# Shaping a nanobody interface against an Oleiphilus integrase-domain protein

The starting design is a 112-residue nanobody (VHH) set against helices and loops of an integrase SAM-like N-terminal domain-containing protein from an unclassified Oleiphilus.

Target sequence: MDAKIVLDEAQPGLADRMTKVCQKNALCERTFHTYEQWIAQYLTFNGLSNPFSLNEKNVKEFLRHVTRRLSPSRARLNQARQALEFFYSQVLKRPLEESAYALPSSK

Starting nanobody: EVQLVESGGGLVQAGGSLRLSCVASGIDLSSHPTAWYRQPPGNERDWVATIYGESKNYADSVKGRFTVSRDNAKNTLYLQMNSLEPEDTATYYCWDYQEDIWGQGTLVTVSS

This is the structural model for those sequences.
Amino acid sequence: MDAKIVLDEAQPGLADRMTKVCQKNALCERTFHTYEQWIAQYLTFNGLSNPFSLNEKNVKEFLRHVTRRLSPSRARLNQARQALEFFYSQVLKRPLEESAYALPSSK
Amino acid sequence: EVQLVESGGGLVQAGGSLRLSCVASGIDLSSHPTAWYRQPPGNERDWVATIYGESKNYADSVKGRFTVSRDNAKNTLYLQMNSLEPEDTATYYCWDYQEDIWGQGTLVTVSS
């Protein structure tokens, strides 16, 4: 499913807002696309629940899921964390506690 | 034209209570997320609470002391602040997700 469609199903108008917020923060197109894809995966993982009803537990569980399923490089996992931090703090203006973004320890 | 107007701020002693109001015009608060933020003197604006439908979320620093609520008939967002502490001193702003706008703010000063 297209990332913009996923975003809008979870919260109407979210795709447009994310575009506007990324432009306001001078994110390059590649970074914006990467973040959009991570947020779409996050929302899909949570059953397209509205992101304002999700919290620190949902983020922690998603990052755990990414670690287990994808065995990502440290850089790629950090990119997922950065996308979620940006999303909650800048797009939703509902920042989460730092503990939500704790990455699982490497091996 | 969409506007948010906060009120209810003032000077209160530690341990006291205040209720802040945010009256909206030009939008219907019941259908989108809305939030309270605060900006302590000389600091950045910090998130306080968000309400969306029946879902309410609070910053750890205010949990158990602050309650966000909404009166749909009056199109008004409230923040009930109890057990106030000097570190709660700030200008309090309401924010609307749909229009991505802020009110003018209302100052709360908590004296020891």
């Amino acid at each position: 499913m297209d990332a913009k469609i996923v975003l809008d199903e979870a919260q109407p108008g979210l795709a447009d807002r994310m575009t506007k917020v990324c432009q306001k923060n001078a994110l390059c197109e590649r970074t914006f696309h990467t973040y959009e894809q991570w947020i779409a995966q996050y929302l899909t993982f949570n059953g397209l629940s509205n992101p304002f009803s999700l919290n620190e537990k949902n983020v922690k569980e998603f990052l755990r899921h990414v670690t287990r399923r994808l065995s990502p490089s440290r850089a790629r996992l950090n990119q997922a964390r950065q996308a979620l931090e940006f999303f909650y703090s800048q797009v939703l203006k509902r920042p989460l506690e730092e503990s939500a973004y704790a990455l699982p320890s490497s091996k | 034209e969409v506007q948010l107007v906060e009120s209810g701020g003032g000077l209160v002693q530690a341990g006291g209570s205040l209720r802040l109001s945010c009256v909206a015009s030009g939008i219907d608060l019941s259908s989108h997320p809305t939030a309270w933020y605060r900006q302590p003197p000389g600091n950045e604006r910090d998130w306080v609470a968000t309400i969306y439908g029946e879902s309410k979320n609070y910053a750890d620093s205010v949990k158990g002391r602050f309650t966000v609520s909404r009166d749909n008939a009056k199109n008004t967002l409230y923040l009930q602040m109890n057990s106030l502490e000097p570190e709660d001193t700030a200008t309090y702003y309401c924010w609307d997700y749909q229009e991505d706008i802020w009110g003018q703010g209302t100052l709360v000063t908590v004296s020891s």

Numbering is sequential along each chain and follows no antibody scheme. The binder's Pro33, Tyr52 and Tyr97, one from each CDR, surround target Phe52. In CDR3, Tyr97 and Asp100 meet target Arg17, while Trp95 rests on target Leu92 and Lys93. Framework residues Tyr37, Trp47 and Trp102 line the target loop from Lys93 to Pro95. All structures and binding outcomes here are computational predictions, and none has been measured.

## The rim of target Phe52

The first mutant, Y97A, removes a CDR3 ring that lies against target Gln11, Arg17 and Phe52. It ranks higher than the start and becomes the current lead. Ala97 keeps the backbone hydrogen bond to target Arg17 and still touches Phe52. Binder Ser55 gains a hydrogen bond to the backbone of target Ser53, although binder Tyr52 loses its bond to target Asn50. The tyrosine at position 97 may be an imperfect fit whose removal lets the loops resettle.

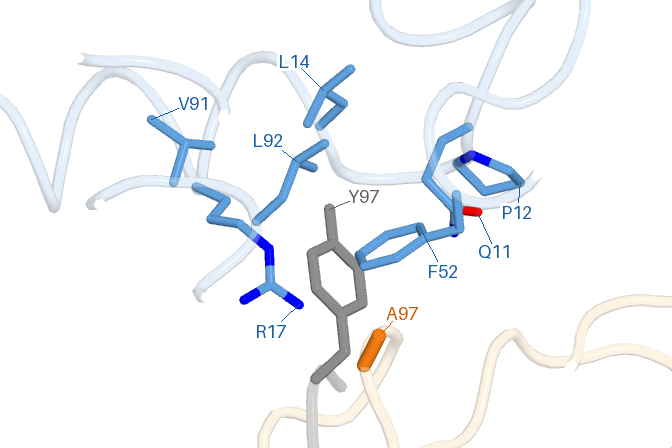
Y97A near target Gln11, Arg17 and Phe52, with the old side chain in gray, the new one in orange and target residues in blue. Here and below, any dashes link polar atoms that lie close in one sampled model; a bond that most other predictions lack is treated as absent in the text.

In CDR2, Asn57 now hydrogen-bonds to the backbone of target Phe52 and leans on Arg94. Substituting it with tyrosine, N57Y, is predicted to impair binding. No reliable pose emerges, but a bulky ring would plausibly struggle to reproduce the close polar contact of a short amide.

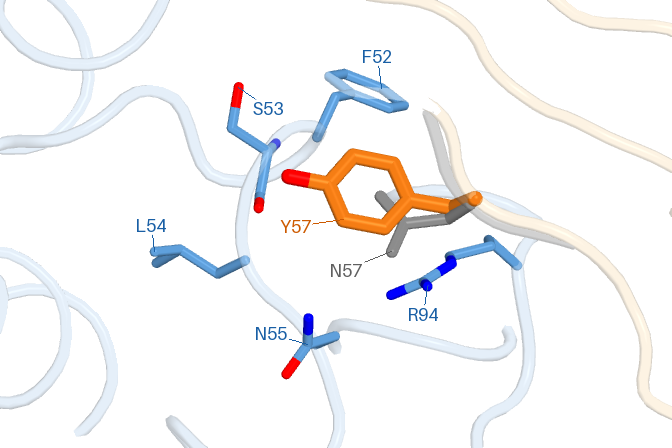
N57Y overlaid on the earlier pose, beside target Phe52, Ser53 and Arg94.

T50Y/Y52T/N57G alters the same asparagine together with binder Thr50, which touches target Phe52, and binder Tyr52, which touches target Asn50. This mutant ranks below the current lead. Its placement is uncertain, and the loss cannot be assigned to any one substitution.

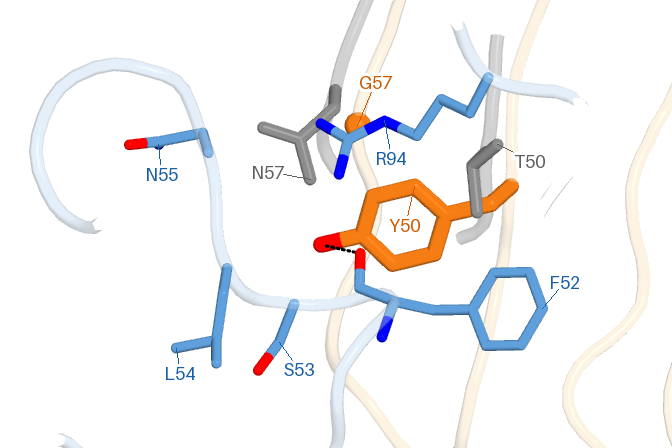
T50Y and N57G with target Phe52, Ser53 and Arg94.

## The charged edge of CDR3

Binder Asp100 forms a salt bridge with target Lys93 in the current lead, and D100N exchanges its carboxylate for an amide. Predicted binding is far worse. The complex has no dependable geometry to inspect, but because the two side chains are nearly the same size, the missing negative charge is the likeliest cause.

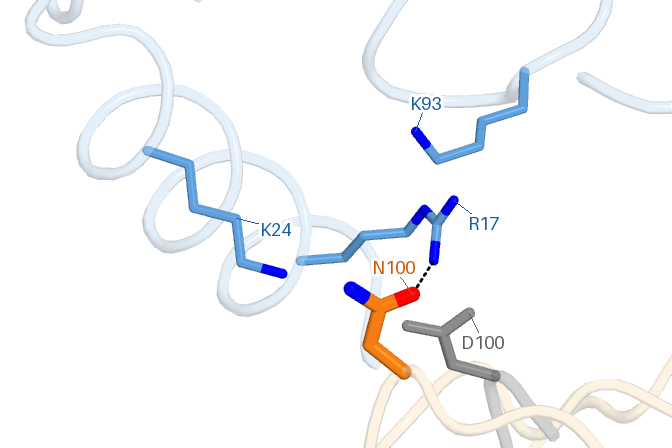
D100N among target Arg17, Lys24 and Lys93.

## CDR1 and CDR2 beside target Phe52

P33Q replaces the CDR1 proline that sits against target Gln11 and Phe52. The mutant ranks lower, with no well-defined pose. Proline offers a compact nonpolar surface and restrains the backbone, and a longer, flexible side chain probably does neither job as well.

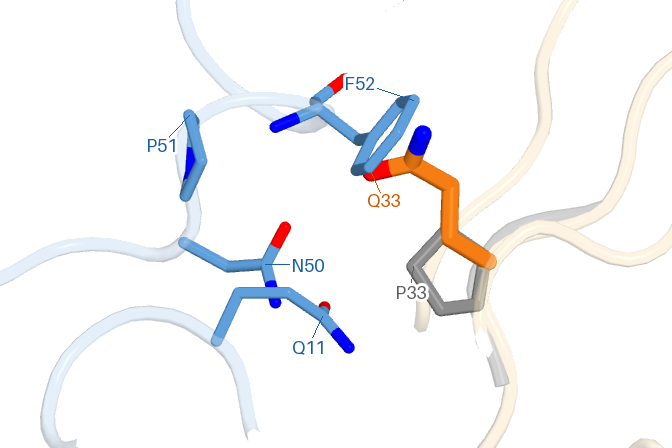
P33Q superimposed on the earlier pose, near target Gln11 and Phe52.

N57K puts lysine in place of the binder amide that contacts the target's Phe52 backbone and Arg94. It is predicted to bind far worse. The new contacts cannot be established, though a positive charge beside target Arg94 may add repulsion to the loss of the amide.

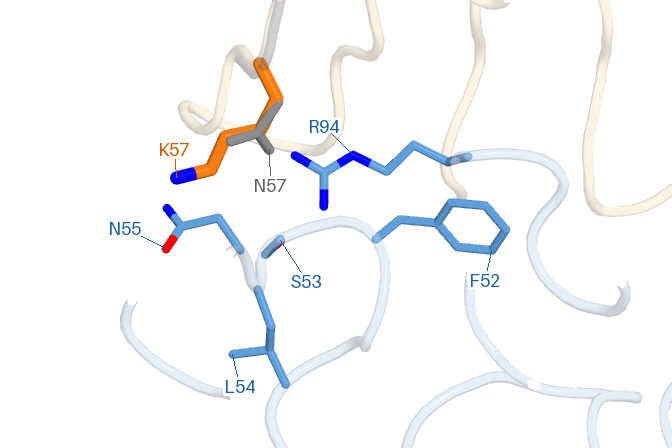
N57K laid onto the earlier pose, with target Phe52 and Arg94.

## CDR3 near target Gln11 and Arg17, and the neighboring loops

Binder Gln98 hydrogen-bonds to target Gln11 and touches Pro12. Q98N, which shortens it by one methylene group, ranks lower. Asn98 only grazes target Lys20, suggesting that the amide needs glutamine's length to reach its partner.

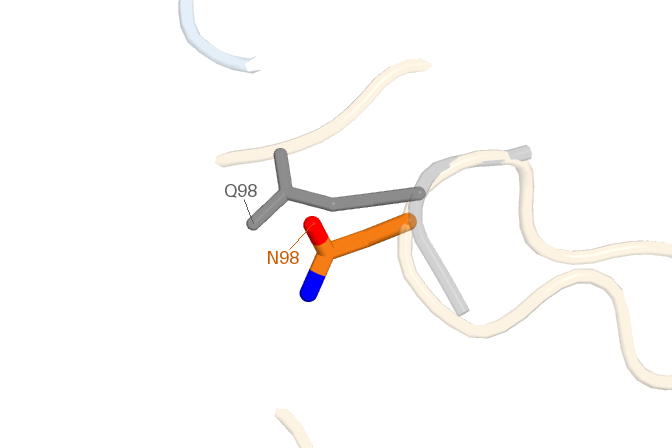
Q98N with the old binder laid onto the new pose and no target residue close enough to be drawn.

S55T/A97W/E99S changes three binder residues: Ser55, hydrogen-bonded to the backbone of target Ser53; Ala97, which meets target Arg17 and Phe52; and Glu99, which has no persistent partner. The combination is predicted to improve binding, and all three substitutions pass into the current lead.

Trp97 spreads across target Gln11, Leu14, Arg17 and Phe52, retaining the backbone bond to Arg17. Thr55 touches target Ser53 without the hydrogen bond, Ser99 remains unengaged, and binder Tyr52 recovers its bond to target Asn50. The broad indole may suit this partly nonpolar surface better than tyrosine or alanine, although this mutant does not isolate its contribution.

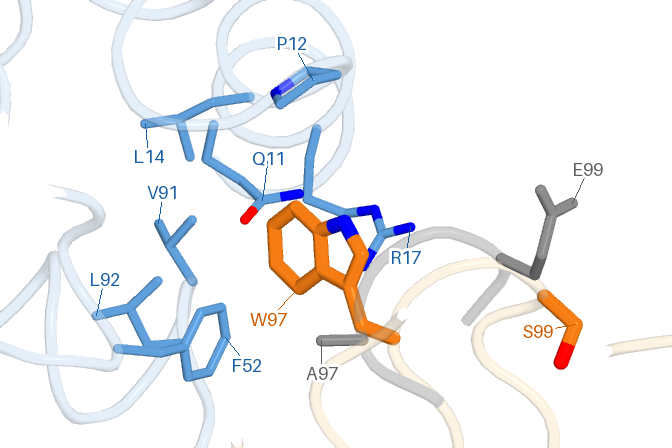
A97W and E99S, shown with target Gln11, Leu14, Arg17 and Phe52.

P33E/T50E/W97Q substitutes that tryptophan along with binder Pro33, which rests on target Phe52, and binder Thr50, which only brushes target Phe52 and Arg94. The mutant ranks far lower and cannot be placed reliably. Surrounding a phenyl ring with charged and polar groups probably sacrifices hydrophobic contact, but the individual effects are inseparable.

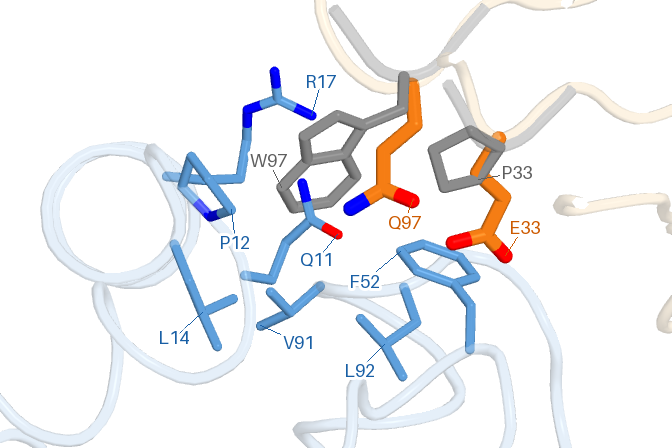
W97Q and P33E overlaid on the earlier pose, near target Leu14, Arg17 and Phe52.

## Target Arg94 and the surface around Leu14

In the current lead, binder Asn57 lies against target Arg94 and hydrogen-bonds to it. Removing the side chain with N57G is predicted to impair binding. Gly57 scarcely reaches the arginine, so the lost bond and a more flexible loop are both reasonable explanations.

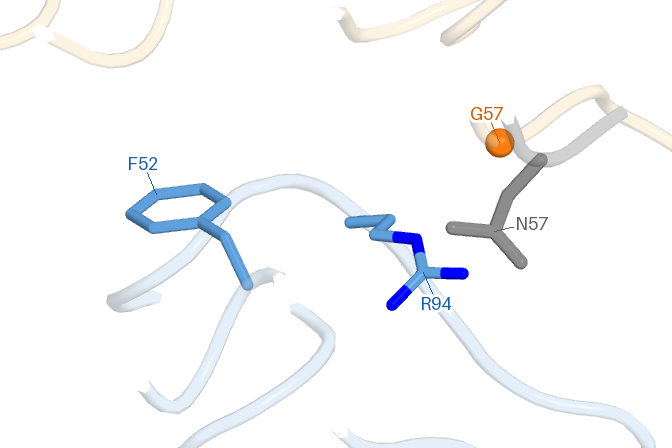
N57G beside target Phe52 and Arg94.

W97D exchanges the indole covering target Gln11, Leu14, Arg17 and Phe52 for a small acid. It falls far below the current lead in rank and yields no trustworthy pose. Although aspartate could in principle pair with the arginine, it would cover little of the nonpolar surface and be costly to bury there.

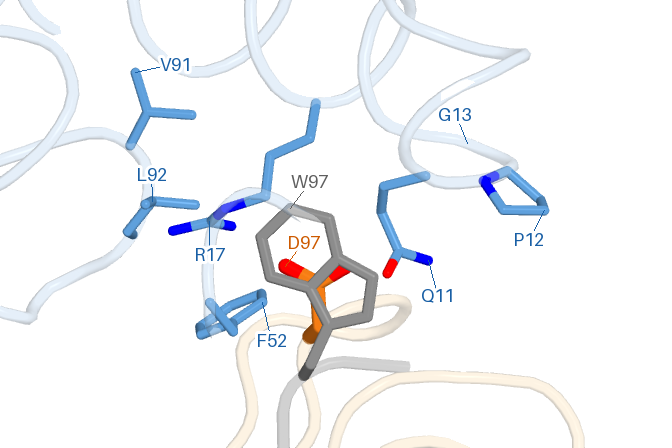
W97D with target Gln11, Arg17, Phe52 and Leu92.

N57Y is next made in the lead carrying Trp97, where it replaces the amide bonded to target Arg94. The mutant is predicted to bind far worse. Tyr57 lies on target Phe52 and Ser53 instead, while binder Trp47 loses contact with target Pro95 and binder Asp60 with target Glu97. The new ring contacts apparently do not repay the disruption along the Arg94 loop.

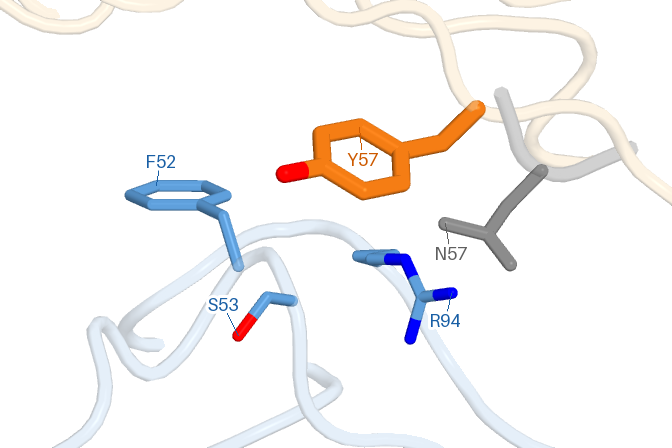
N57Y among target Phe52, Ser53 and Arg94.

## Between target Arg17 and Lys93

T55V/Q98K/D100H affects binder Thr55, which touches target Ser53; Gln98, now in glancing contact with target Arg17; and Asp100, which touches that arginine and forms a salt bridge with target Lys93. A large impairment of binding is predicted, and the pose is unresolved. Making CDR3 more positive beside basic target residues is a plausible cause, consistent with D100N, though the valine may also contribute.

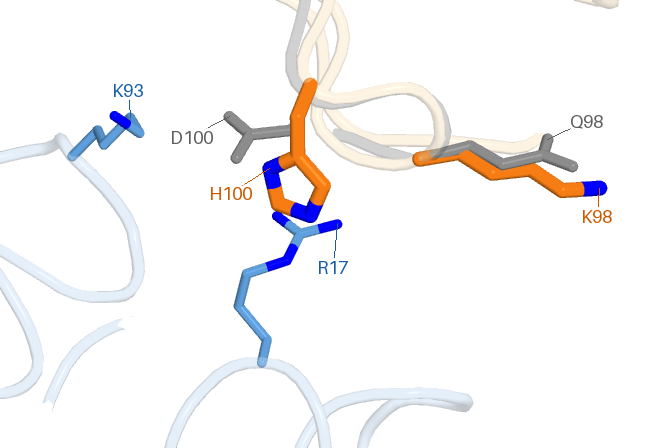
D100H and Q98K superimposed on the earlier pose, with target Arg17 and Lys93.

At the base of CDR3, Trp95 rests against target Lys93. W95Y gives it a smaller ring bearing a hydroxyl. This mutant ranks far higher and becomes the current lead. Tyr95 preserves the lysine contact and adds a hydrogen bond to target Arg17.

Its neighbors adjust as well. Binder Trp97 gains a hydrogen bond to the backbone of target Val91, and Gln98 bonds to target Gln11 and the Pro12 backbone, although Asp100 gives up its salt bridge to target Lys93. Tyrosine seems both to supply a well-placed polar group and to let CDR3 seat more closely.

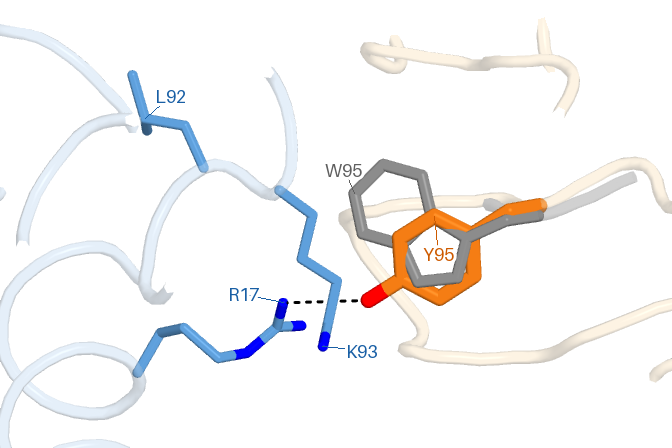
W95Y beside target Arg17, Leu92 and Lys93.

## From target Gln11 across to Asn50

Q98W replaces the binder amide now bonded to target Gln11 and the Pro12 backbone. The substitution lowers the ranking. Trp98 lies on target Pro12 and makes a backbone hydrogen bond to Arg17, and binder Thr50 and Asp60 also gain contacts. However, the glutamine's bonds disappear, as do the contact of Thr55 with target Ser53 and a salt bridge from binder Lys63 to target Glu97. Well-placed hydrogen bonds appear to matter more here than added surface.

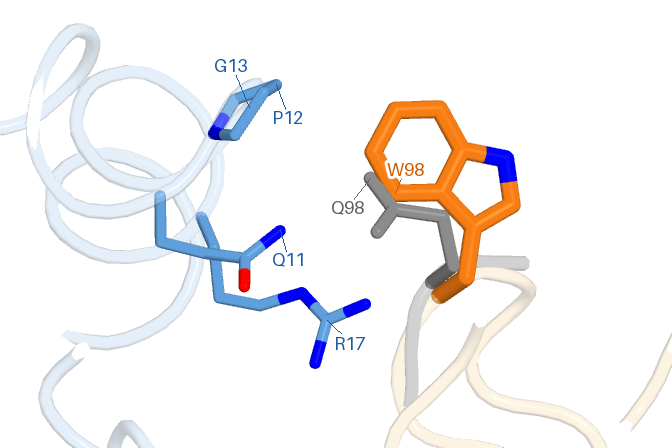
Q98W near target Gln11, Pro12 and Arg17.

With P33L, the binder proline against target Phe52 becomes a larger hydrophobic residue. Binding is predicted to be far worse. Leu33 touches target Gln11 and Phe52, but the surrounding interface shifts: binder Tyr52 leaves target Asn50 and meets Pro12, while binder Trp47 trades target Pro95 for Phe52. Together with P33Q, this suggests that proline's compact shape or rigidity matters beyond its nonpolar character.

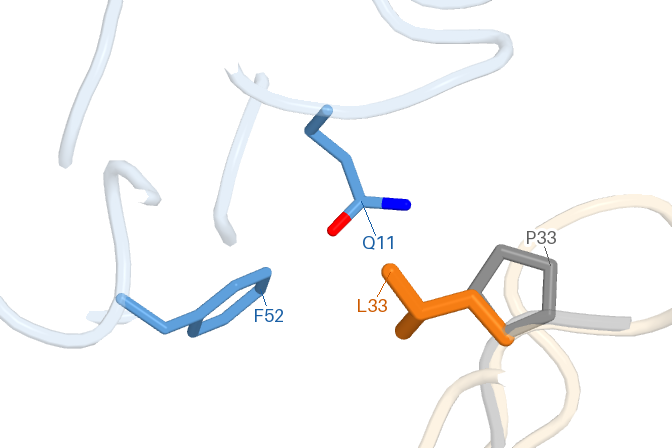
P33L with target Gln11 and Phe52, the old binder laid onto the new pose.

In the lead carrying Tyr95, W97D removes an indole that contacts target Gln11, Leu14, Arg17, Phe52 and Leu92 and hydrogen-bonds to the Val91 backbone. The mutant ranks far lower, with no convincing arrangement of the complex. A carboxylate offers neither the ring's surface nor its hydrogen-bond donor, which probably accounts for the loss.

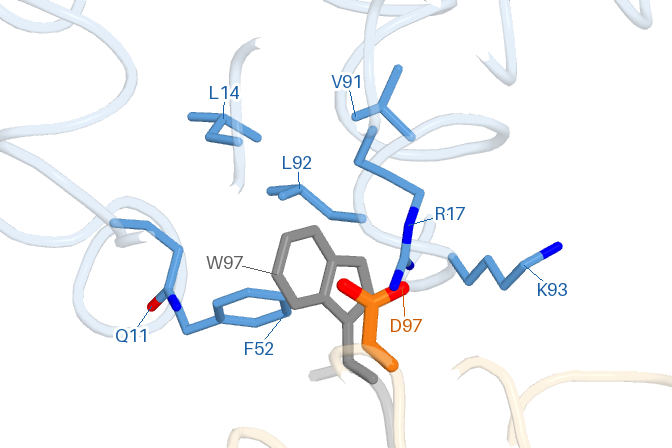
W97D overlaid on the earlier pose, among target Leu14, Arg17, Phe52, Val91 and Leu92.

Binder Tyr52 hydrogen-bonds to target Asn50 and lies against both that residue and target Phe52. Its substitution by aspartate, Y52D, is predicted to impair binding greatly. Asp52 still bonds to the asparagine, but the ring's packing is gone. Binder Asp100 gains a salt bridge to target Arg17, while Lys63 loses its bridge to target Glu97 and Gln98 its bond to target Gln11. Since the local hydrogen bond survives, the aromatic ring is probably what makes tyrosine valuable here.

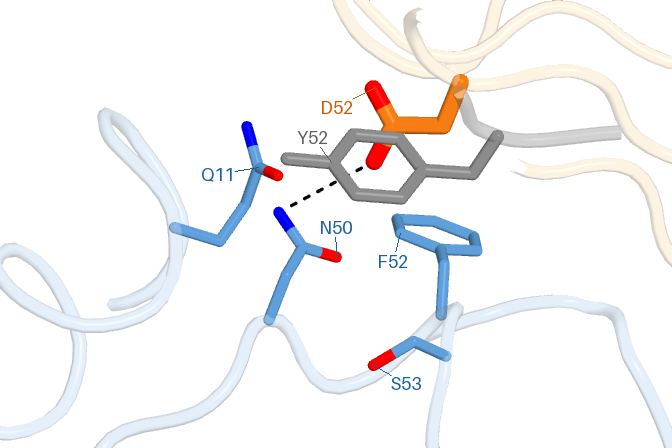
Y52D beside target Asn50, Phe52 and Ser53.

## The assembled interface

The best design overall is the lead produced by W95Y. It carries S55T/W95Y/Y97W/E99S relative to the start, ranks far higher than the start, and has a confidently predicted interface.

Final nanobody: EVQLVESGGGLVQAGGSLRLSCVASGIDLSSHPTAWYRQPPGNERDWVATIYGETKNYADSVKGRFTVSRDNAKNTLYLQMNSLEPEDTATYYCYDWQSDIWGQGTLVTVSS

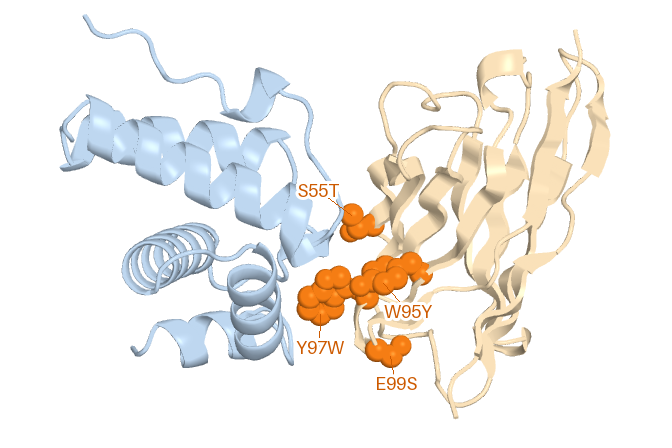
The whole final complex, with the target in pale blue, the binder in pale orange and side chains that differ from the start as orange spheres.

The predictions favor a CDR3 that combines aromatic surface with well-placed hydrogen bonds. Tyrosine at binder position 95, the largest single improvement, links target Arg17 and Lys93. Tryptophan at 97 covers the patch formed by target Leu14, Phe52 and Leu92, and glutamine at 98 reaches target Gln11 and Pro12. Aspartate at 100 complements a basic region, pairing with target Lys20 in the final model. Binder Thr55 and Ser99 are retained, but their separate value is unknown.

Outside CDR3, the models prefer compact Pro33 and aromatic Tyr52 against target Phe52, with the short amide of Asn57 beside target Arg94. Framework residues Tyr37, Trp47, Asp60 and Lys63 contact the target loop from Lys93 to Glu97, although no mutant tests them. The predictions disfavor acids in place of the rings at binder positions 52 and 97, larger side chains at 33, a shorter or bulkier residue at 98, tyrosine, lysine or glycine at 57, and loss of the negative charge at 100.